The starting design was a 113-residue nanobody modelled against a helical face of a DUF3574 domain-containing protein. All structures, and the effect of each substitution, were inferred from computational prediction rather than measured.

Target sequence: MEYTHISRIYFGMAIPSGGAVSKEDWAAFEAENIAAYFPDGYTVLPAEGAWRDTDTGQTIHEPTIVVEVAHDGSAQTQAAIRIVATIYKTLFHQQAVMVQTARAEVGFI

Starting design: DVQLQASGGGSVQAGGSLRLSCVASQNISDDVPMGWYRQVPGSQRERVALIYEDYTFYAGSVEGRFTISRDNAKNSIYLQMNNLKPEDSAVYYCRADGDNIYWGQGTQVTVSS

Modelled complex:
């Protein structure tokens, strides 16, 4: 099977009510969701995000974990991406989880 | 707020079948992930099945034996459990990941050898 898509899921680590997603919470979420739904492989990229909070007008900076998955664009895989994002949003009270999907030529040398 | 009621547990011999039901107090949109979890005393709850829209996902330990389904007219999800094994003995819970995480009360499944 050829991979034709790359998706990136952006997990902000700040919790709006206060505090942050701990290492332990991330590890549990990753094992239960990321590893479970993307067994063929994925990459975890530590990052820093910045975005404007439209309610306050302030720029918010937060640690961010980006999960990158190469896939075949199947409806099942795209549903898995939406499920993972939805569960994270609910579990850590996020306003939104950004998902980017693009067509790509993916090779393994 | 959404209330979930799980039922259908019981005692069965290995190789037997049970069907669990989870009824929601109100309609739940198909884009809300719903699932079945189980817990053995002293362990954390583990997800065994999840349904989202028309897509289903299963833990490896139950794949091929368990089937999750949804009946929107009855605000319900089900778990058909076939070829039950003693290691499937646990308290089973349903969960919905909507605007909050909603848990049902547990229903006991006991599988004797």
């Amino acid at each position: 099977m050829e991979y034709t898509h790359i998706s990136r899921i952006y997990f902000g680590m700040a919790i709006p009510s206060g505090g942050a997603v701990s290492k332990e919470d991330w590890a549990a979420f990753e094992a239960e969701n990321i590893a479970a739904y993307f067994p063929d492989g994925y990459t975890v990229l530590p990052a820093e995000g910045a975005w404007r909070d439209t309610d306050t007008g302030q720029t918010i900076h937060e640690p961010t974990i980006v999960v990158e998955v190469a896939h075949d664009g199947s409806a099942q895989t795209q549903a898995a991406i939406r499920i993972v994002a939805t569960i994270y949003k609910t579990l850590f009270h996020q306003q939104a989880v950004m998902v980017q999907t693009a067509r790509a030529e993916v090779g393994f040398i | 707020d959404v209330q979930l009621q799980a039922s259908g547990g019981g005692s069965v011999q290995a190789g037997g079948s049970l069907r669990l039901s989870c009824v929601a107090s109100q309609n739940i949109s198909d884009d809300v992930p719903m699932g079945w979890y189980r817990q053995v005393p002293g362990s954390q709850r583990e997800r065994v099945a999840l349904i989202y829209e028309d897509y289903t996902f299963y833990a490896g330990s139950v794949e091929g034996r368990f089937t999750i389904s949804r009946d929107n007219a009855k605000n319900s999800i089900y778990l058909q459990m076939n070829n039950l094994k003693p290691e499937d003995s646990a308290v089973y819970y349903c969960r919905a990941d909507g605007d909050n995480i909603y848990w049902g009360q547990g229903t006991q499944v006991t599988v004797s050898s």

Residues were numbered sequentially along each chain, not by an antibody scheme. The binder's CDR2 supplied most of the interface: Leu50, Tyr52, Tyr55 and Phe57 covered a patch formed by target Tyr37, Ala75, Gln76, Ala79, Ala80, Arg82 and Ile83. Binder Glu53 formed a salt bridge with target Arg82, and the backbone of binder Thr56 hydrogen-bonded to target Gln76. Framework Arg47 hydrogen-bonded to target Glu32, Asn33 and Tyr37, while CDR1 Pro33 rested on target Thr86. In CDR3, the Gly98 backbone bonded to target Thr90, and Ile101 lay against target Leu91.

Once p.Asp30Ser/p.Tyr55Phe/p.Asp97Tyr was introduced, the nanobody was predicted to bind more tightly, and this candidate became the running best. Binder position 30 had no steady contact before or after, and Phe55 covered target Ala75, Gln76 and Ala79 as tyrosine had. Binder Asp97 had only grazed the surface, whereas Tyr97 lay against target Ile87, Thr90 and Leu91. The binder's own Tyr37 and Arg47 also gained contacts with target Glu32. Added nonpolar burial may have helped, but no substitution was isolated.

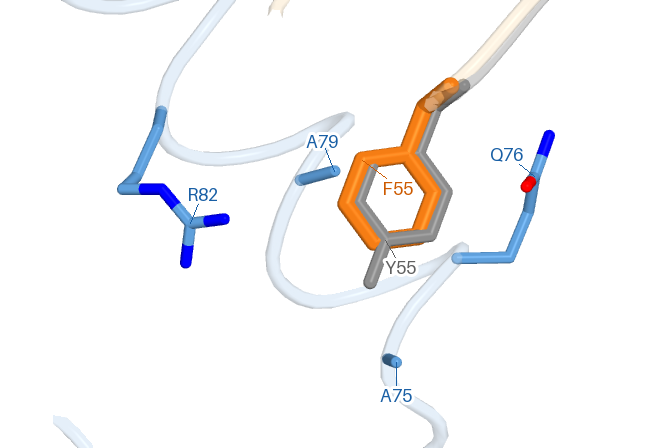
The p.Tyr55Phe site with target Ala75, Gln76, Ala79 and Arg82, showing the old side chain in gray, the new in orange and target residues in blue. These views use one predicted model apiece and draw its polar contacts as dashes; only those that persist from model to model count as bonds in the text.

For the p.Phe55Met/p.Phe57Arg variant, the predicted strength of binding shrank sharply, and no reliable pose emerged. Binder Phe57 had sat among target Tyr37, Gln76, Ala79, Ala80 and Ile83. A charge would plausibly be costly in that largely nonpolar site, although the ring at binder position 55 was removed too.

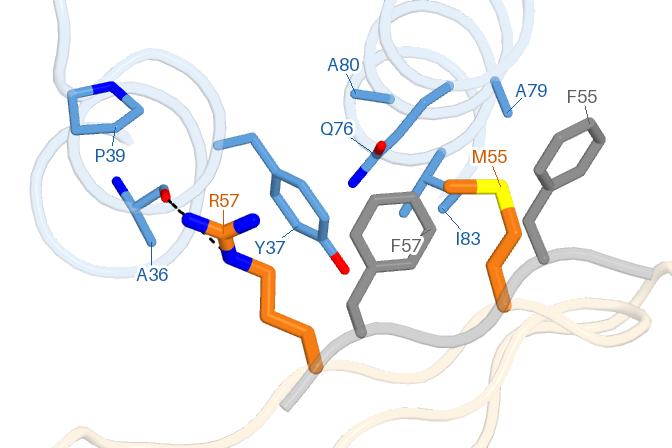
The p.Phe55Met/p.Phe57Arg sites with target Tyr37, Gln76, Ala79, Ala80 and Ile83.

Binding after p.Tyr52Glu/p.Ile101Tyr was computed to be weaker than for the running best. Binder Glu52 formed a salt bridge with target Arg82 in place of tyrosine's hydrogen bond and packing. Binder Tyr101 lost isoleucine's hold on target Thr90 and Leu91, and the hydrogen bonds from binder Tyr37 and Gly98 disappeared. The new charge pair apparently did not repay these losses.

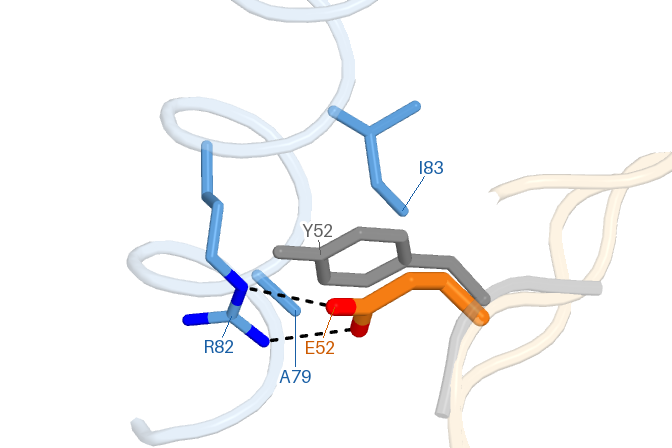
The p.Tyr52Glu site with target Ala79, Arg82 and Ile83.

Variant p.Phe55Trp/p.Thr56Tyr/p.Tyr97Leu, assessed against the target, showed a large loss in predicted affinity and could not be placed with confidence. Two enlarged neighbors may have crowded the CDR2 segment that had fitted against target Gln76 and Ala79, but their effect could not be separated from that of binder Leu97.

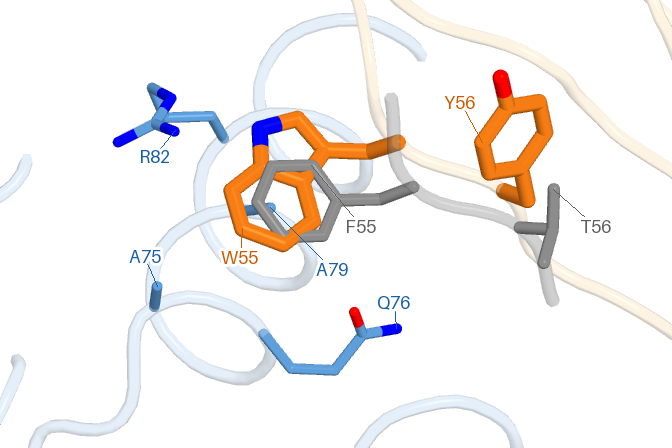
The p.Phe55Trp/p.Thr56Tyr sites with target Ala75, Gln76, Ala79 and Arg82.

With p.Asp31Pro/p.Tyr97Lys introduced, the nanobody became a far weaker binder in the prediction, with no dependable pose. Binder Asp31 had only brushed target Thr86, but proline could have constrained CDR1. Alternatively, lysine may have been poorly suited to target Ile87 and Leu91, which the tyrosine had covered.

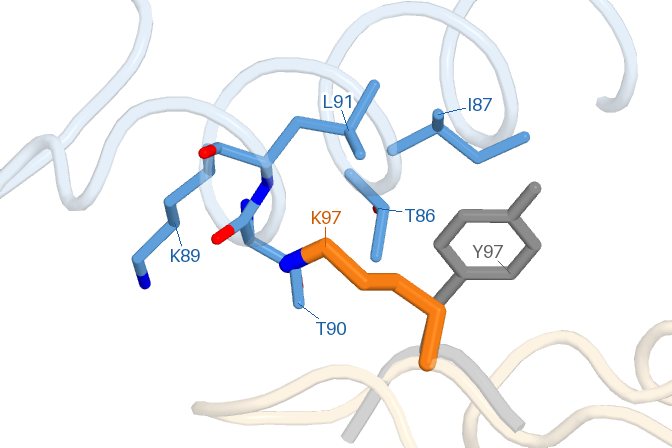
The p.Tyr97Lys variant laid onto the earlier design's pose, with target Thr86, Ile87, Lys89, Thr90 and Leu91.

For the p.Phe57Ile variant, modelled binding strength fell steeply, and the binder's position became uncertain. This single substitution showed that hydrophobicity alone was insufficient. The flat phenyl ring probably fitted between target Tyr37, Ala80 and Ile83 in a way that a shorter, branched side chain could not.

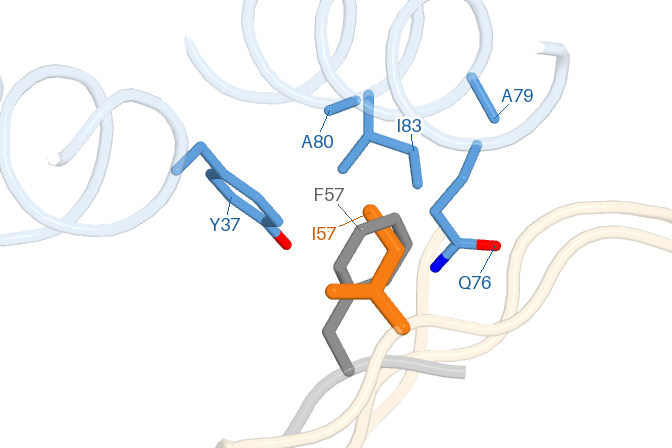
The p.Phe57Ile site with target Tyr37, Gln76, Ala79, Ala80 and Ile83.

Binding after p.Tyr97Asp/p.Ile101Phe was predicted to be stronger, and both substitutions entered the running best. The restored binder Asp97 made only glancing contact, but Phe101 reached target Ile87 as well as Thr90 and Leu91, which isoleucine had already touched. The ring thus appeared to take over the patch vacated by binder Tyr97. The gain came despite lost contacts from binder Tyr37 and Arg47 to target Glu32.

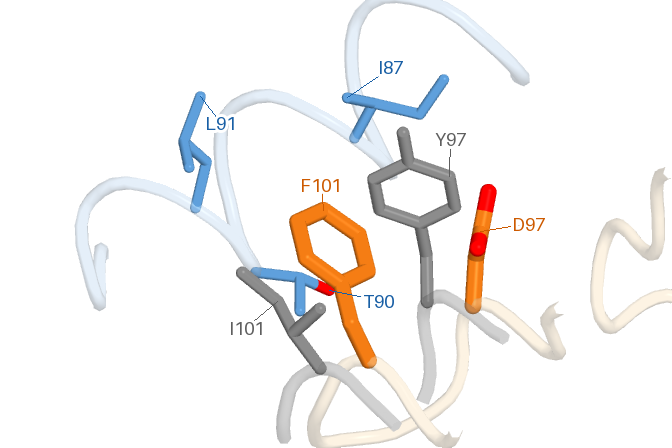
The p.Tyr97Asp/p.Ile101Phe sites with target Ile87, Thr90 and Leu91.

Variant p.Leu50Tyr/p.Phe55Tyr/p.Phe57Tyr showed a large loss in computed affinity and gave no trustworthy pose. The starting design had accommodated Tyr55, which made the other two substitutions likelier causes. Binder Tyr50 may have been too bulky against target Ile83, or the hydroxyl of binder Tyr57 may have lacked room or a partner.

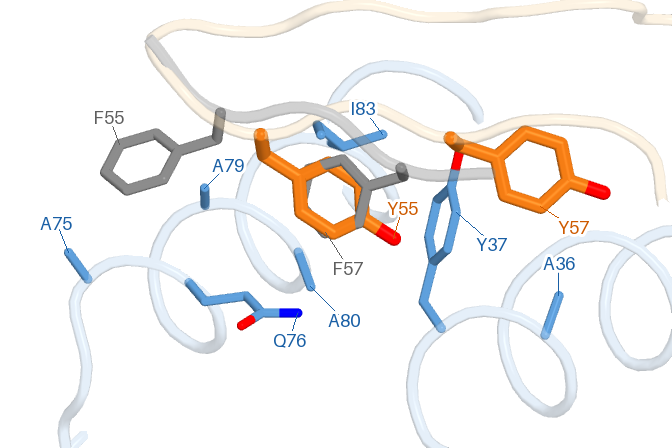
The p.Phe55Tyr/p.Phe57Tyr sites with target Tyr37, Ala75, Gln76, Ala79, Ala80 and Ile83.

Once p.Tyr52Leu was introduced, the nanobody became a tighter binder in the model, and the substitution was carried forward. Leucine gave up the hydrogen bond to target Arg82 but still nestled against target Ala79, Arg82 and Ile83. Binder Pro33 now reached target Ile83, and binder Leu50 reached target Tyr37. A compact nonpolar side chain seemingly let the surrounding surfaces settle closer together.

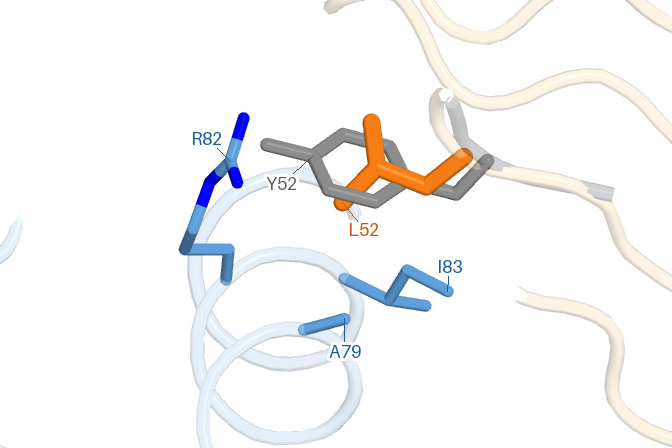
The p.Tyr52Leu site with target Ala79, Arg82 and Ile83.

For the p.Phe55Thr/p.Phe101Ile variant, expected binding strength dropped far below that of the new running best. Binder Thr55 no longer reached target Ala75, and binder Ile101 kept target Thr90 but lost Ile87 and Leu91. Nonpolar coverage thus shrank at both ends of the helix, probably explaining the result, though neither substitution's share was known.

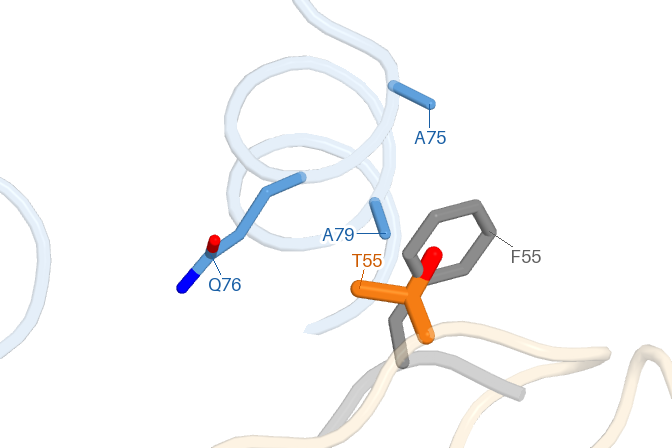
The p.Phe55Thr site with target Ala75, Gln76 and Ala79.

Binding after p.Phe55Leu was predicted to be about the same, and the running best kept Phe55. Leucine lost contact with target Gln76 but retained Ala75 and Ala79. Covering these two alanines appeared to matter more than having an aromatic ring.

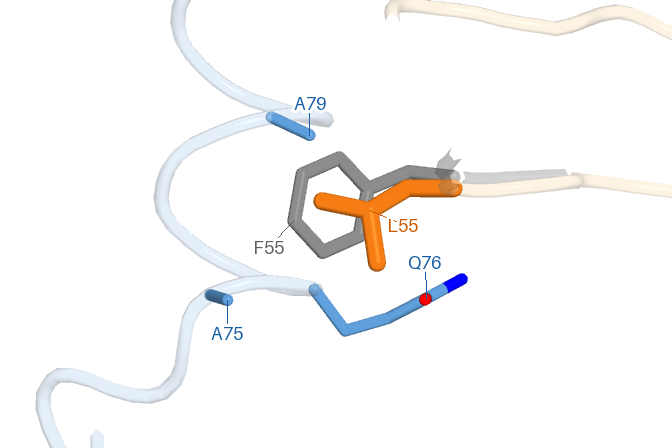
The p.Phe55Leu site with target Ala75, Gln76 and Ala79.

Variant p.Leu52Gln, modelled against the target, showed a loss in affinity. Glutamine touched only target Ile83, whereas leucine had also covered Ala79 and Arg82. Because the two side chains are broadly similar in size, this suggested a preference for nonpolar character, consistent with the earlier candidate carrying binder Glu52.

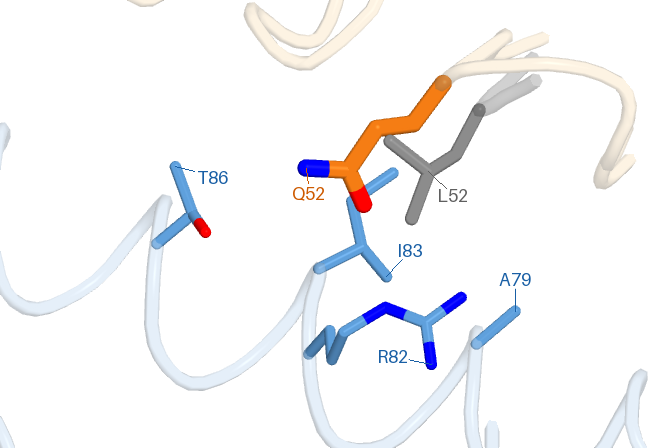
The p.Leu52Gln site with target Ala79, Arg82, Ile83 and Thr86.

Once p.Asp99Tyr was introduced, the nanobody was predicted to bind far more weakly. Both side chains merely skimmed target Thr90, so direct contacts did not explain the loss. However, binder Phe101 came away from target Ile87 and Thr90, suggesting that the substitution disturbed the CDR3 loop.

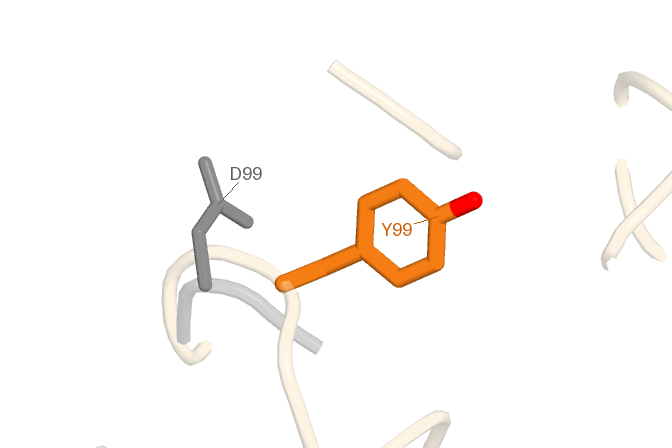
The p.Asp99Tyr site, with no target residue near enough to be drawn.

For the p.Asp31Ser/p.Thr56Ala variant, computed binding strength persisted at about the same level, and neither substitution was kept. Binder position 31 remained in marginal contact with target Arg82. Binder Ala56 preserved the hydrogen bond to target Gln76, as was reasonable for a bond made by the backbone. Binder Leu50 lost its contact with target Ile83 without evident cost.

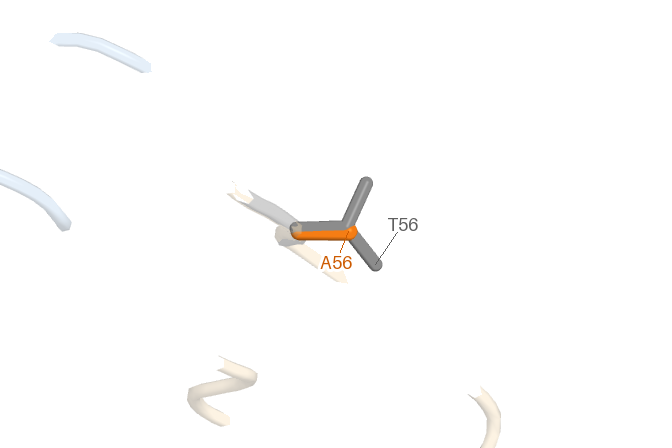
The p.Thr56Ala site, with no target residue near enough to be drawn.

Binding after p.Glu53Gly/p.Phe55Thr/p.Asp99Ala was much weaker in the prediction, and the pose shifted. Binder Gly53 could not keep the salt bridge to target Arg82. Binder Thr55 left target Ala75 and Gln76 for Arg82 and Ile83, while binder Ala99 stayed peripheral. The backbone hydrogen bond to target Gln76 passed from binder Thr56 to Tyr58. The rearranged contacts apparently failed to compensate, but no one substitution could be blamed.

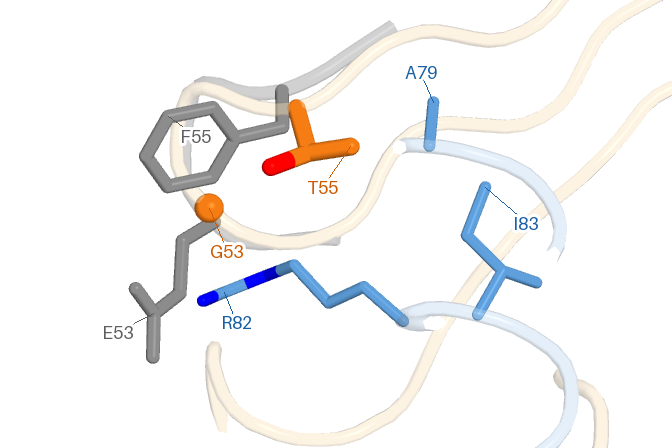
The p.Glu53Gly/p.Phe55Thr sites, with the old binder laid onto the new pose beside target Ala79, Arg82 and Ile83.

Variant p.Thr56Ile/p.Phe57Ile showed a large loss in predicted affinity. Target Gln76 lost both the backbone hydrogen bond from binder position 56 and the packing from position 57. Binder Phe55 also slipped off target Ala75, and binder Leu52 off target Ala79, although each found another contact. The outcome agreed with that of p.Phe57Ile alone, leaving the effect of binder Ile56 unresolved.

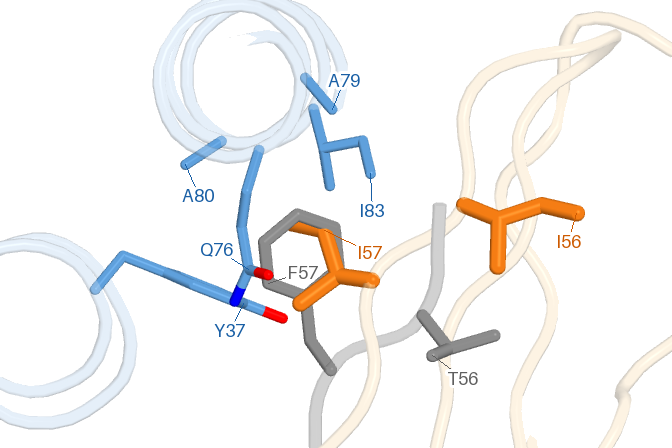
The p.Thr56Ile/p.Phe57Ile sites with target Tyr37, Gln76, Ala79, Ala80 and Ile83.

The best design overall carried p.Asp30Ser/p.Tyr52Leu/p.Tyr55Phe/p.Ile101Phe, with position 97 back at its original aspartate. It was predicted to bind far better than the starting design, through a confidently modelled interface.

Final design: DVQLQASGGGSVQAGGSLRLSCVASQNISSDVPMGWYRQVPGSQRERVALILEDFTFYAGSVEGRFTISRDNAKNSIYLQMNNLKPEDSAVYYCRADGDNFYWGQGTQVTVSS

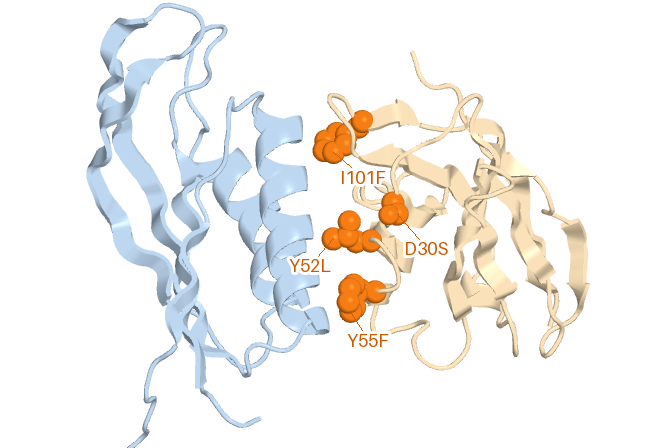
The whole final complex, with the target in pale blue, the binder in pale orange and side chains that differ from the start as orange spheres.

Taken together, the predictions favored nonpolar coverage of the target from Ala75 to Leu91. On the binder, this meant phenylalanine at 57 beside target Tyr37 and Ile83, leucine at 52 over target Ala79, Arg82 and Ile83, and phenylalanine or leucine at 55 over target Ala75 and Ala79. Binder Phe101, introduced together with Asp97, was favored against target Ile87, Thr90 and Leu91. The best design also retained packing by Pro33 and Leu50, backbone hydrogen bonds from positions 56 and 98, and salt bridges from Arg47 and Glu53 to target Glu32 and Arg82, respectively. Binder positions 31 and 56 tolerated small replacements. The predictions disfavored isoleucine at 57, glutamine at 52 and tyrosine at 99. Less certainly, because they appeared only in combinations, they also disfavored arginine or tyrosine at 57, threonine at 55, glycine at 53 and added bulk at 50 or 56.